The starting design was a 65-residue minibinder with two helices, set against a largely helical surface of the PTS lactose/cellobiose transporter subunit IIA from Bacillales.

Target sequence: MEPDLTRFMPLITESAQVKNCAYEALSCAKKSDVEGYNEKIVEARKFLIKAHRAQTSLLSLNARTENVPIDIYLIHAMDHVSNAQMVFELTKELAELHLNKKGI

Starting design: SSESETEEELREAIREALEAALDLLRRAEERIEEAERSGSPEGLRRARRSRAQGILAISFIAQLQ

A model of the two together, with the target as the first chain:
Amino acid sequence: MEPDLTRFMPLITESAQVKNCAYEALSCAKKSDVEGYNEKIVEARKFLIKAHRAQTSLLSLNARTENVPIDIYLIHAMDHVSNAQMVFELTKELAELHLNKKGI
Amino acid sequence: SSESETEEELREAIREALEAALDLLRRAEERIEEAERSGSPEGLRRARRSRAQGILAISFIAQLQ
């Protein structure tokens, strides 16, 4: 039976957007573009919120139905969300080091 | 401010996800007990799978707190 991956895709796609925005924020920090940095951090957080809420929806569905049977895809999707949050936190710290080094 | 609002909303979203994972674990434990009482091998396999999913979800969500 072919797995229905539609429910897992938001976790993966929102997480990719977090990473994209985080790297753009780091790029802004390297150029001393504080306004751009702040804007991209807020944008990254919005995507991360969506990722966690999609994860909540899956966990709640599983708790109600026991009908999320594809362990490998579920694990992979949750790993994407966790990794995206870690990338976000680490790139934010790196970006702030760049901004603090320049006295901003 | 937009930054302060999104930061607070993110913390709440993470907490909600953790509570959902804890709830999944709790329900899975209850279903394991039910399956053991009724002698249902299929029910036990399903409930143990849900427990594993809950434990993994807690692990992923809590490690970044």

The binder's first helix ran along the target from V42 to E66, with salt bridges to target R53 and E66. Its second helix covered target L59, L74, I75 and M78, and the loop after it reached target S82 and Q85. Nothing was measured in a lab: all structures and outcomes were computed predictions. Each variant was made from the working design, meaning the best design up to that point.

The first variant combined A57I, at a second-helix alanine resting on target L59 and M78, with L64A, at a loop leucine against target S82 and Q85. The predicted consequence was weaker binding, and the pair was dropped. The binder could not be placed reliably, so no new contacts could be read. Crowding at 57 and lost packing at 64 were both possible causes.

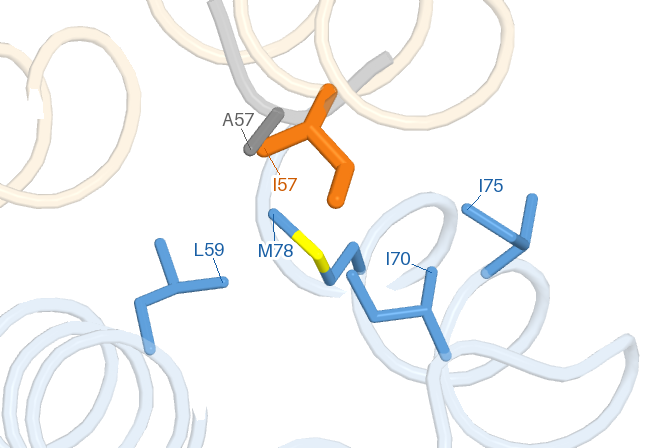
A57I, with the old side chain in gray, the new one in orange, and target L59, I70, I75 and M78 in blue. Here and below, any dashes link polar atoms that lie close in one sampled model; some don't hold up in repeat predictions, and the text doesn't count them.

E7D shortened a first-helix glutamate that touched target R45, while L22E replaced a leucine in the same helix with no lasting target contact. According to the model, the pair likely had little effect on binding, and it was not kept. D7 formed a salt bridge with target R45 and E22 stayed out of contact, so the added charge pairing brought no evident net benefit.

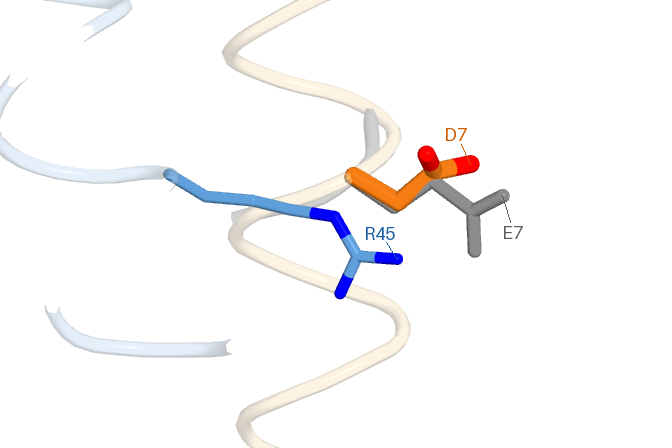
E7D beside target R45.

L10H and A13L changed the first helix, where L10 lay against target R45, L48 and I49, and A13 against I49. Together they yielded a far looser predicted binder and were discarded. No dependable pose emerged to explain this. A polar histidine may have suited the hydrophobic patch poorly, or leucine may have needed more room than position 13 offered.

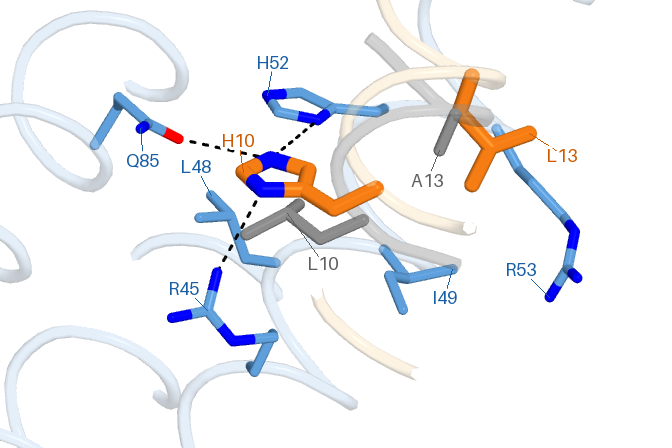
L10H and A13L with target R45, L48, I49, H52 and R53.

L24F enlarged a first-helix leucine that touched target N62 and A63. Predicted binding worsened, and the leucine stayed. The ring reached target L59 as well, but binder Q53 lost its hydrogen bonds to target N62 and the V68 backbone. The extra bulk probably disturbed these neighboring polar contacts.

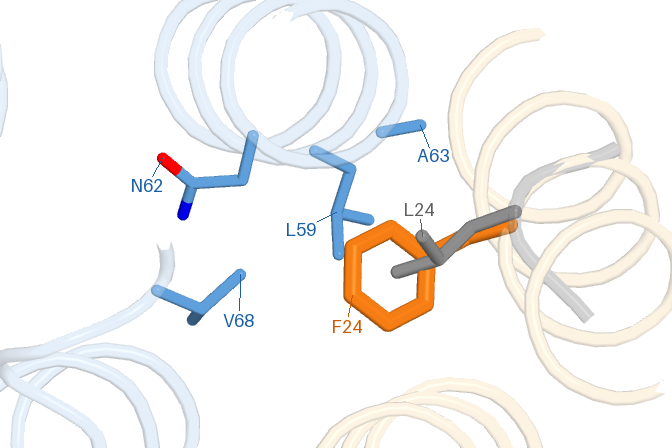
L24F among target L59, N62, A63 and V68.

L64F put an aromatic ring in place of the loop leucine on target S82 and Q85. From what the model said, it likely enhanced binding, and this variant became the working design. F64 met the same residues, and binder R49 gained a salt bridge to target D71. The broad, flat ring may have covered this part of the target helix more fully than leucine had.

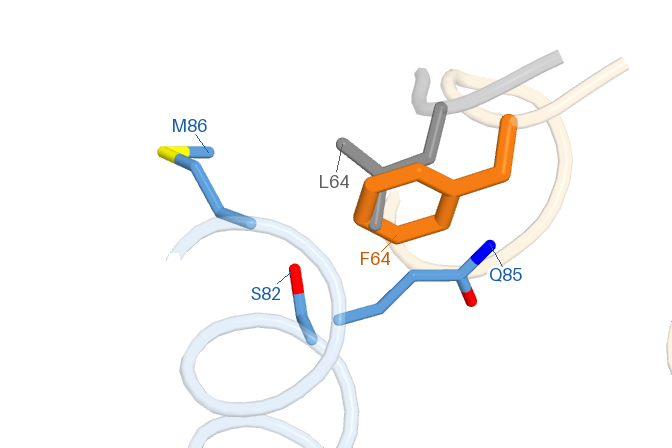
L64F with target S82, Q85 and M86.

D23S replaced a first-helix aspartate that only grazed target A63. It yielded a binder predicted to be about equivalent to the working design, and was left out. S23 held no consistent contact, which suggested a peripheral position. Elsewhere, binder R46 gained a salt bridge to target E66 and binder R27 came off target A63.

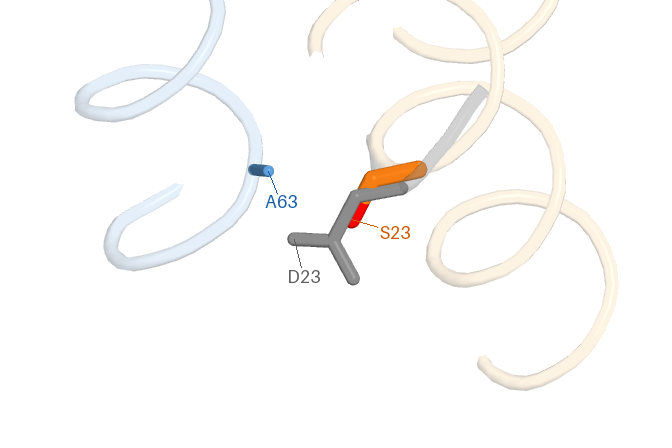
D23S near target A63.

E3I and Q53L made a position in each helix hydrophobic. E3 had a backbone hydrogen bond with target R45. Q53 hydrogen-bonded to target N62, D71 and the V68 backbone, and leaned on D71 and L74. Predicted binding improved, and both mutations joined L64F in the working design.

I3 kept the backbone bond and added packing on target N38 and V42, while L53 settled among target L59, N62, I70, L74 and M78. Burying leucine in this mostly nonpolar pocket plausibly outweighed the lost hydrogen bonds, though either mutation could have supplied the gain.

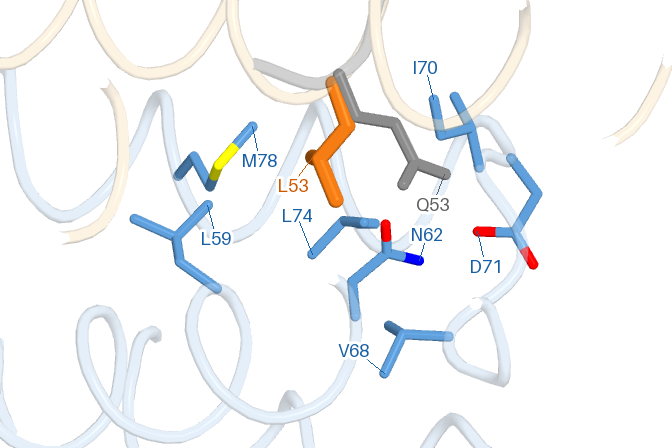
Q53L among target L59, N62, V68, I70, D71, L74 and M78.

T6V removed the hydroxyl of a first-helix threonine lying on target R45 and K46, and L53F enlarged the leucine in the pocket around target L59, I70 and M78. The model indicated that the pair likely diminished binding, so it was set aside. Both new side chains kept the old partners, although binder S2 left target V42 and binder I3 lost its backbone bond to target R45. The ring may have been too large, or valine may have unsettled the start of the helix.

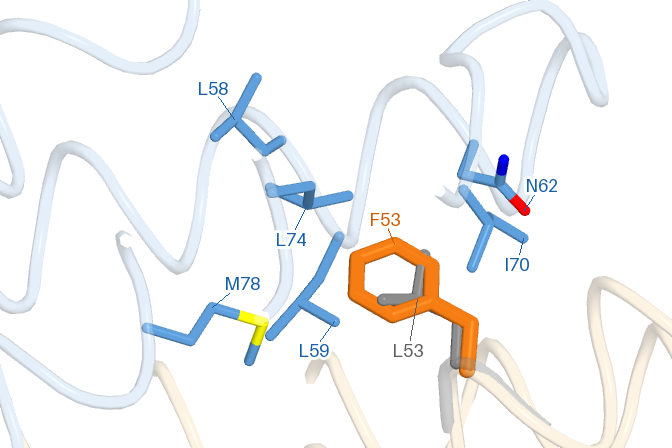
L53F with target L59, N62, I70, L74 and M78.

A47Y and I61Q altered the second helix, where A47 had a backbone hydrogen bond with target E66 and I61 touched target Q55. They produced a much looser predicted binder and were not retained. Y47 lay against target E66 and hydrogen-bonded to it, and Q61 bonded to target H52. However, binder R46 lost its salt bridge to E66, and binder R31 its bond to the target A63 backbone. The new polar contacts may not have repaid those losses.

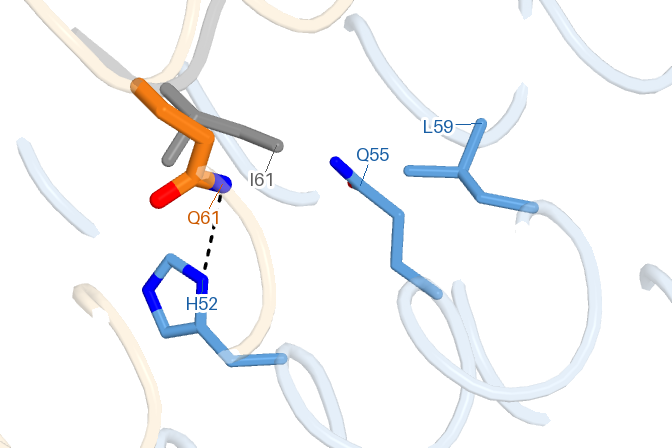
I61Q beside target H52, Q55 and L59.

A17L enlarged a first-helix alanine that had a backbone hydrogen bond with target T56, and F64H changed the ring lying on target S82, Q85 and M86. The computed effect was poorer binding, and the working design stood. L17 added packing on target Q55, T56 and L59, and H64 added hydrogen bonds to S82, but binder I61 lost touch with Q55. Leucine may have crowded I61 away, or the more polar ring may have been costlier to bury.

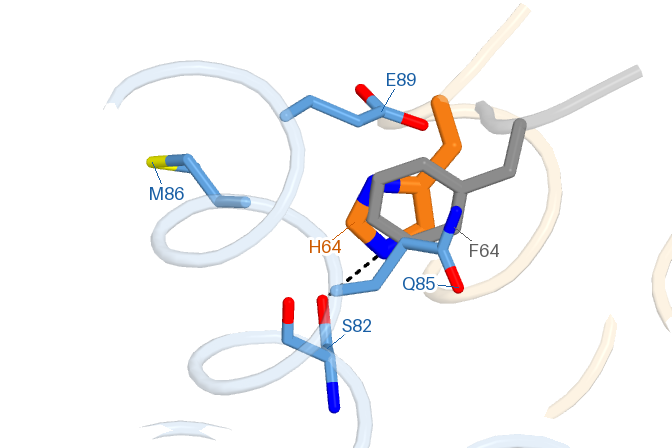
F64H with target S82, Q85, M86 and E89.

T6W replaced the threonine on target R45 and K46, and A17T the alanine at target T56. By the model's account, the pair likely diminished binding greatly, and neither was kept. W6 spread onto target V42 and I49, while T17 touched target Q55 and hydrogen-bonded to T56 and the H52 backbone. Binder S2, I3 and I61 all lost contacts, suggesting that the larger side chains gained theirs at their neighbors' expense.

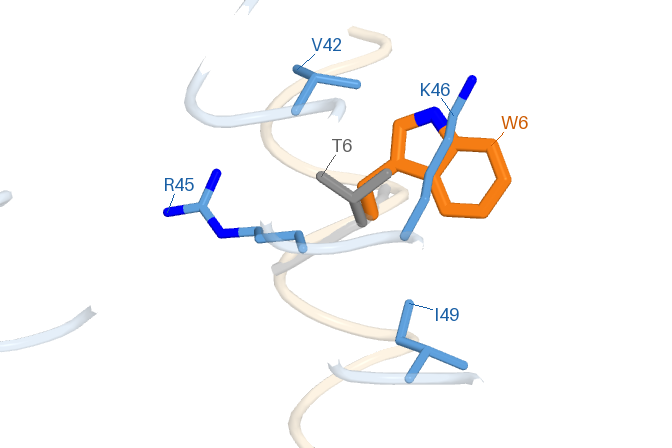
T6W against target V42, R45, K46 and I49.

A17L, again at the alanine by target T56, was paired with F60I, at a second-helix phenylalanine on target M78, D79 and S82. This yielded a looser predicted binder and was dropped. L17 again met target Q55, T56 and L59, while I60 retained only M78. Binder I61 lost target Q55, as it had each time position 17 grew. That pointed to crowding, though reduced packing at 60 could also have contributed.

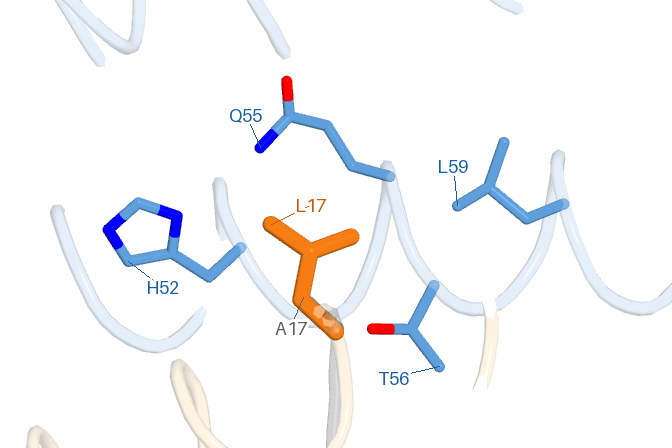
A17L with target H52, Q55, T56 and L59.

L53Q and F64L restored two starting residues, replacing the leucine in the pocket around target L59 and M78 and the ring on target S82, Q85 and M86. Predicted binding worsened sharply, so L53 and F64 stayed. Q53 hydrogen-bonded to target N62 but no longer reached L59 or M78, and L64 touched only Q85. Hydrophobic coverage at these sites seemed to matter, although their shares could not be separated.

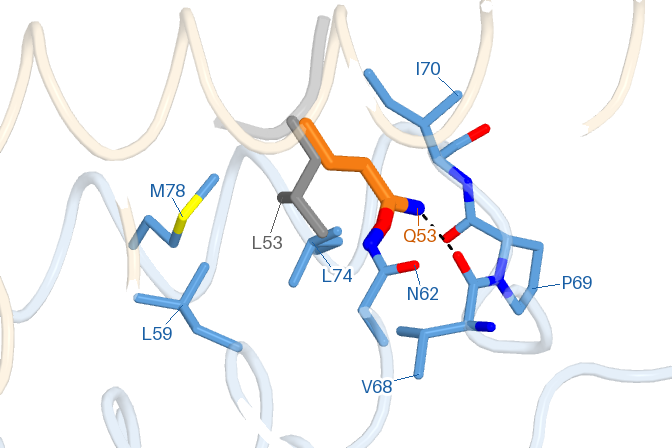
L53Q among target L59, N62, I70, L74 and M78.

S1N changed the binder's N-terminal residue, which had no persistent contact with the target. The model suggested that it likely left binding about the same, and serine was retained. N1 found no regular partner either, as might be expected at a free chain end.

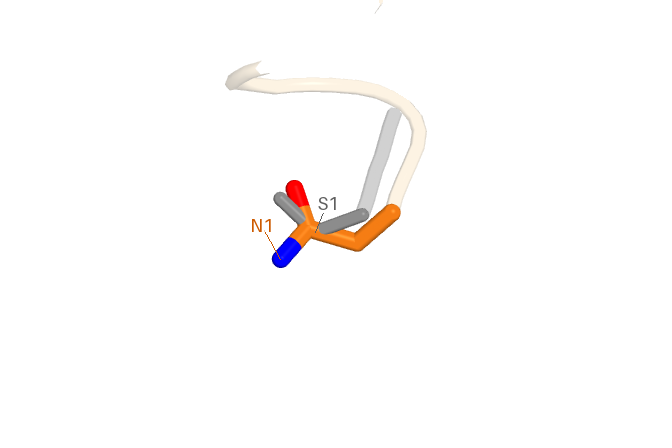
S1N, with no target residue near enough to be drawn.

L24Q replaced the first-helix leucine on target L59, N62 and A63, and F60L the second-helix phenylalanine on target M78, D79 and S82. Applied together, they yielded a tighter predicted binder, which became the working design. Q24 hydrogen-bonded to target N62 and the A63 backbone while still lying against both. L60 kept target M78 and S82, binder L56 reached M78, and binder S50 bonded to target E66. Glutamine may have suited the polar groups near the end of the target helix, and leucine may have let the second helix settle, but neither was tested alone.

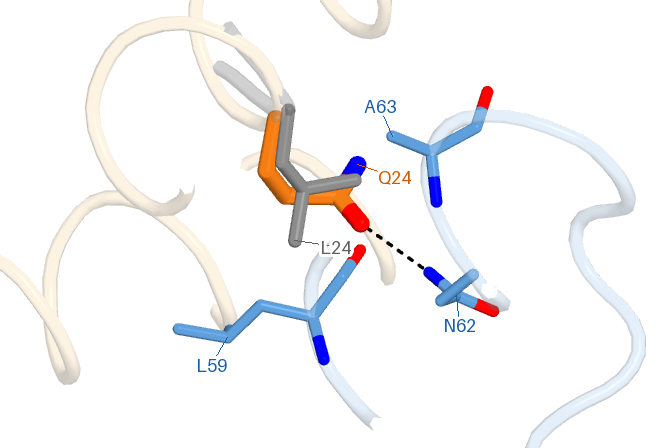
L24Q beside target L59, N62 and A63.

F64Y added a hydroxyl to the ring on target S82, Q85 and M86. Predicted binding held about level, and phenylalanine stayed. Y64 preserved the packing and added a hydrogen bond to the target S82 backbone, which suggested that the ring itself did most of the work.

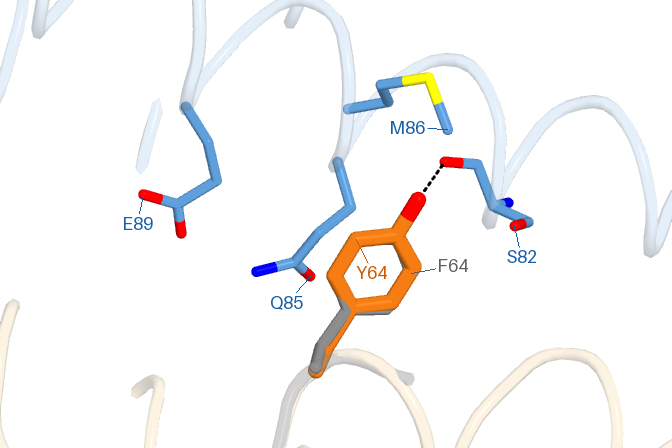
F64Y with target S82, Q85, M86 and E89.

A13D put a charge at the first-helix alanine against target I49 and R53, and F64Q replaced the ring on target S82, Q85 and M86. In the model's estimate, the pair likely weakened binding severely, and it was discarded. The binder shifted on the target. D13 formed a salt bridge with target R53 but left I49, and Q64 moved to hydrogen-bond with target H52 and T56. Polar side chains apparently could not replace the nonpolar packing at one or both sites.

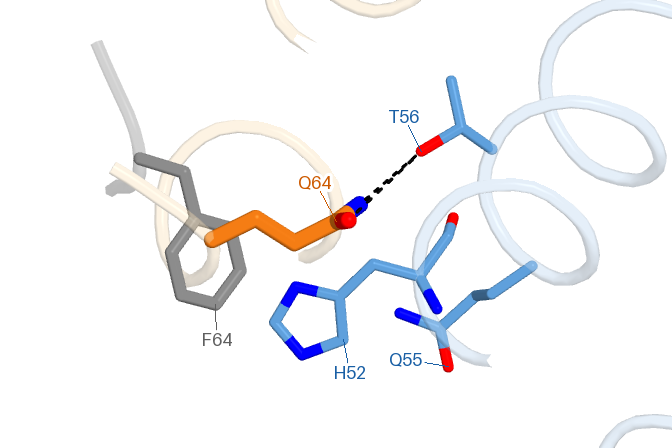
F64Q with target H52, Q55 and T56, the old binder laid onto the new pose.

The best design overall carried E3I, L24Q, Q53L, F60L and L64F. It was predicted to bind far better than the starting design, and its interface was modelled with confidence.

Final design: SSISETEEELREAIREALEAALDQLRRAEERIEEAERSGSPEGLRRARRSRALGILAISLIAQFQ

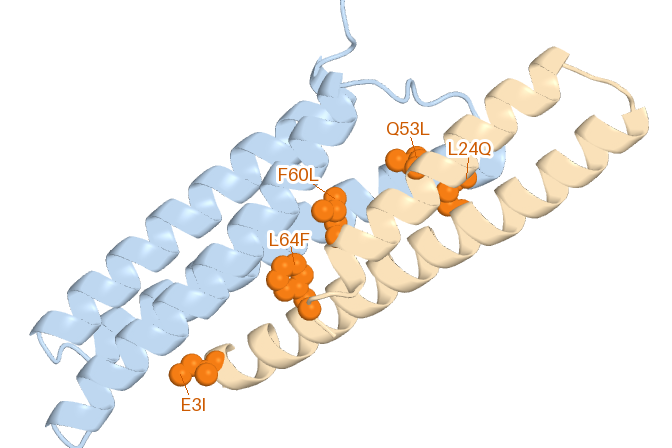
The final complex, with the target in pale blue, the binder in pale orange, and side chains that differ from the start as orange spheres.

The predictions favored a binder with well-fitted hydrophobic side chains and polar contacts at the edges. The clearest preference was for phenylalanine or tyrosine at binder position 64, over target S82, Q85 and M86. Other gains came in pairs. Leucine at 53, in the pocket of target L59, I70 and M78, was favored together with isoleucine at 3, on target N38 and V42. Glutamine at 24, bonding to target N62 and A63, was favored together with leucine at 60, on target M78 and S82. Around these, binder L10 and A13 covered target I49, binder E9 and E16 paired with target R53, and binder R31 and R46 paired with target E66.

The predictions disfavored phenylalanine at binder position 24. On the less certain evidence of paired mutations, they also favored keeping T6, L10, I61 and the small alanines at 13, 17, 47 and 57, and avoiding phenylalanine at 53 and alanine, histidine or glutamine at 64. An added hydrogen bond or salt bridge often brought no predicted gain, particularly where existing contacts were lost alongside it.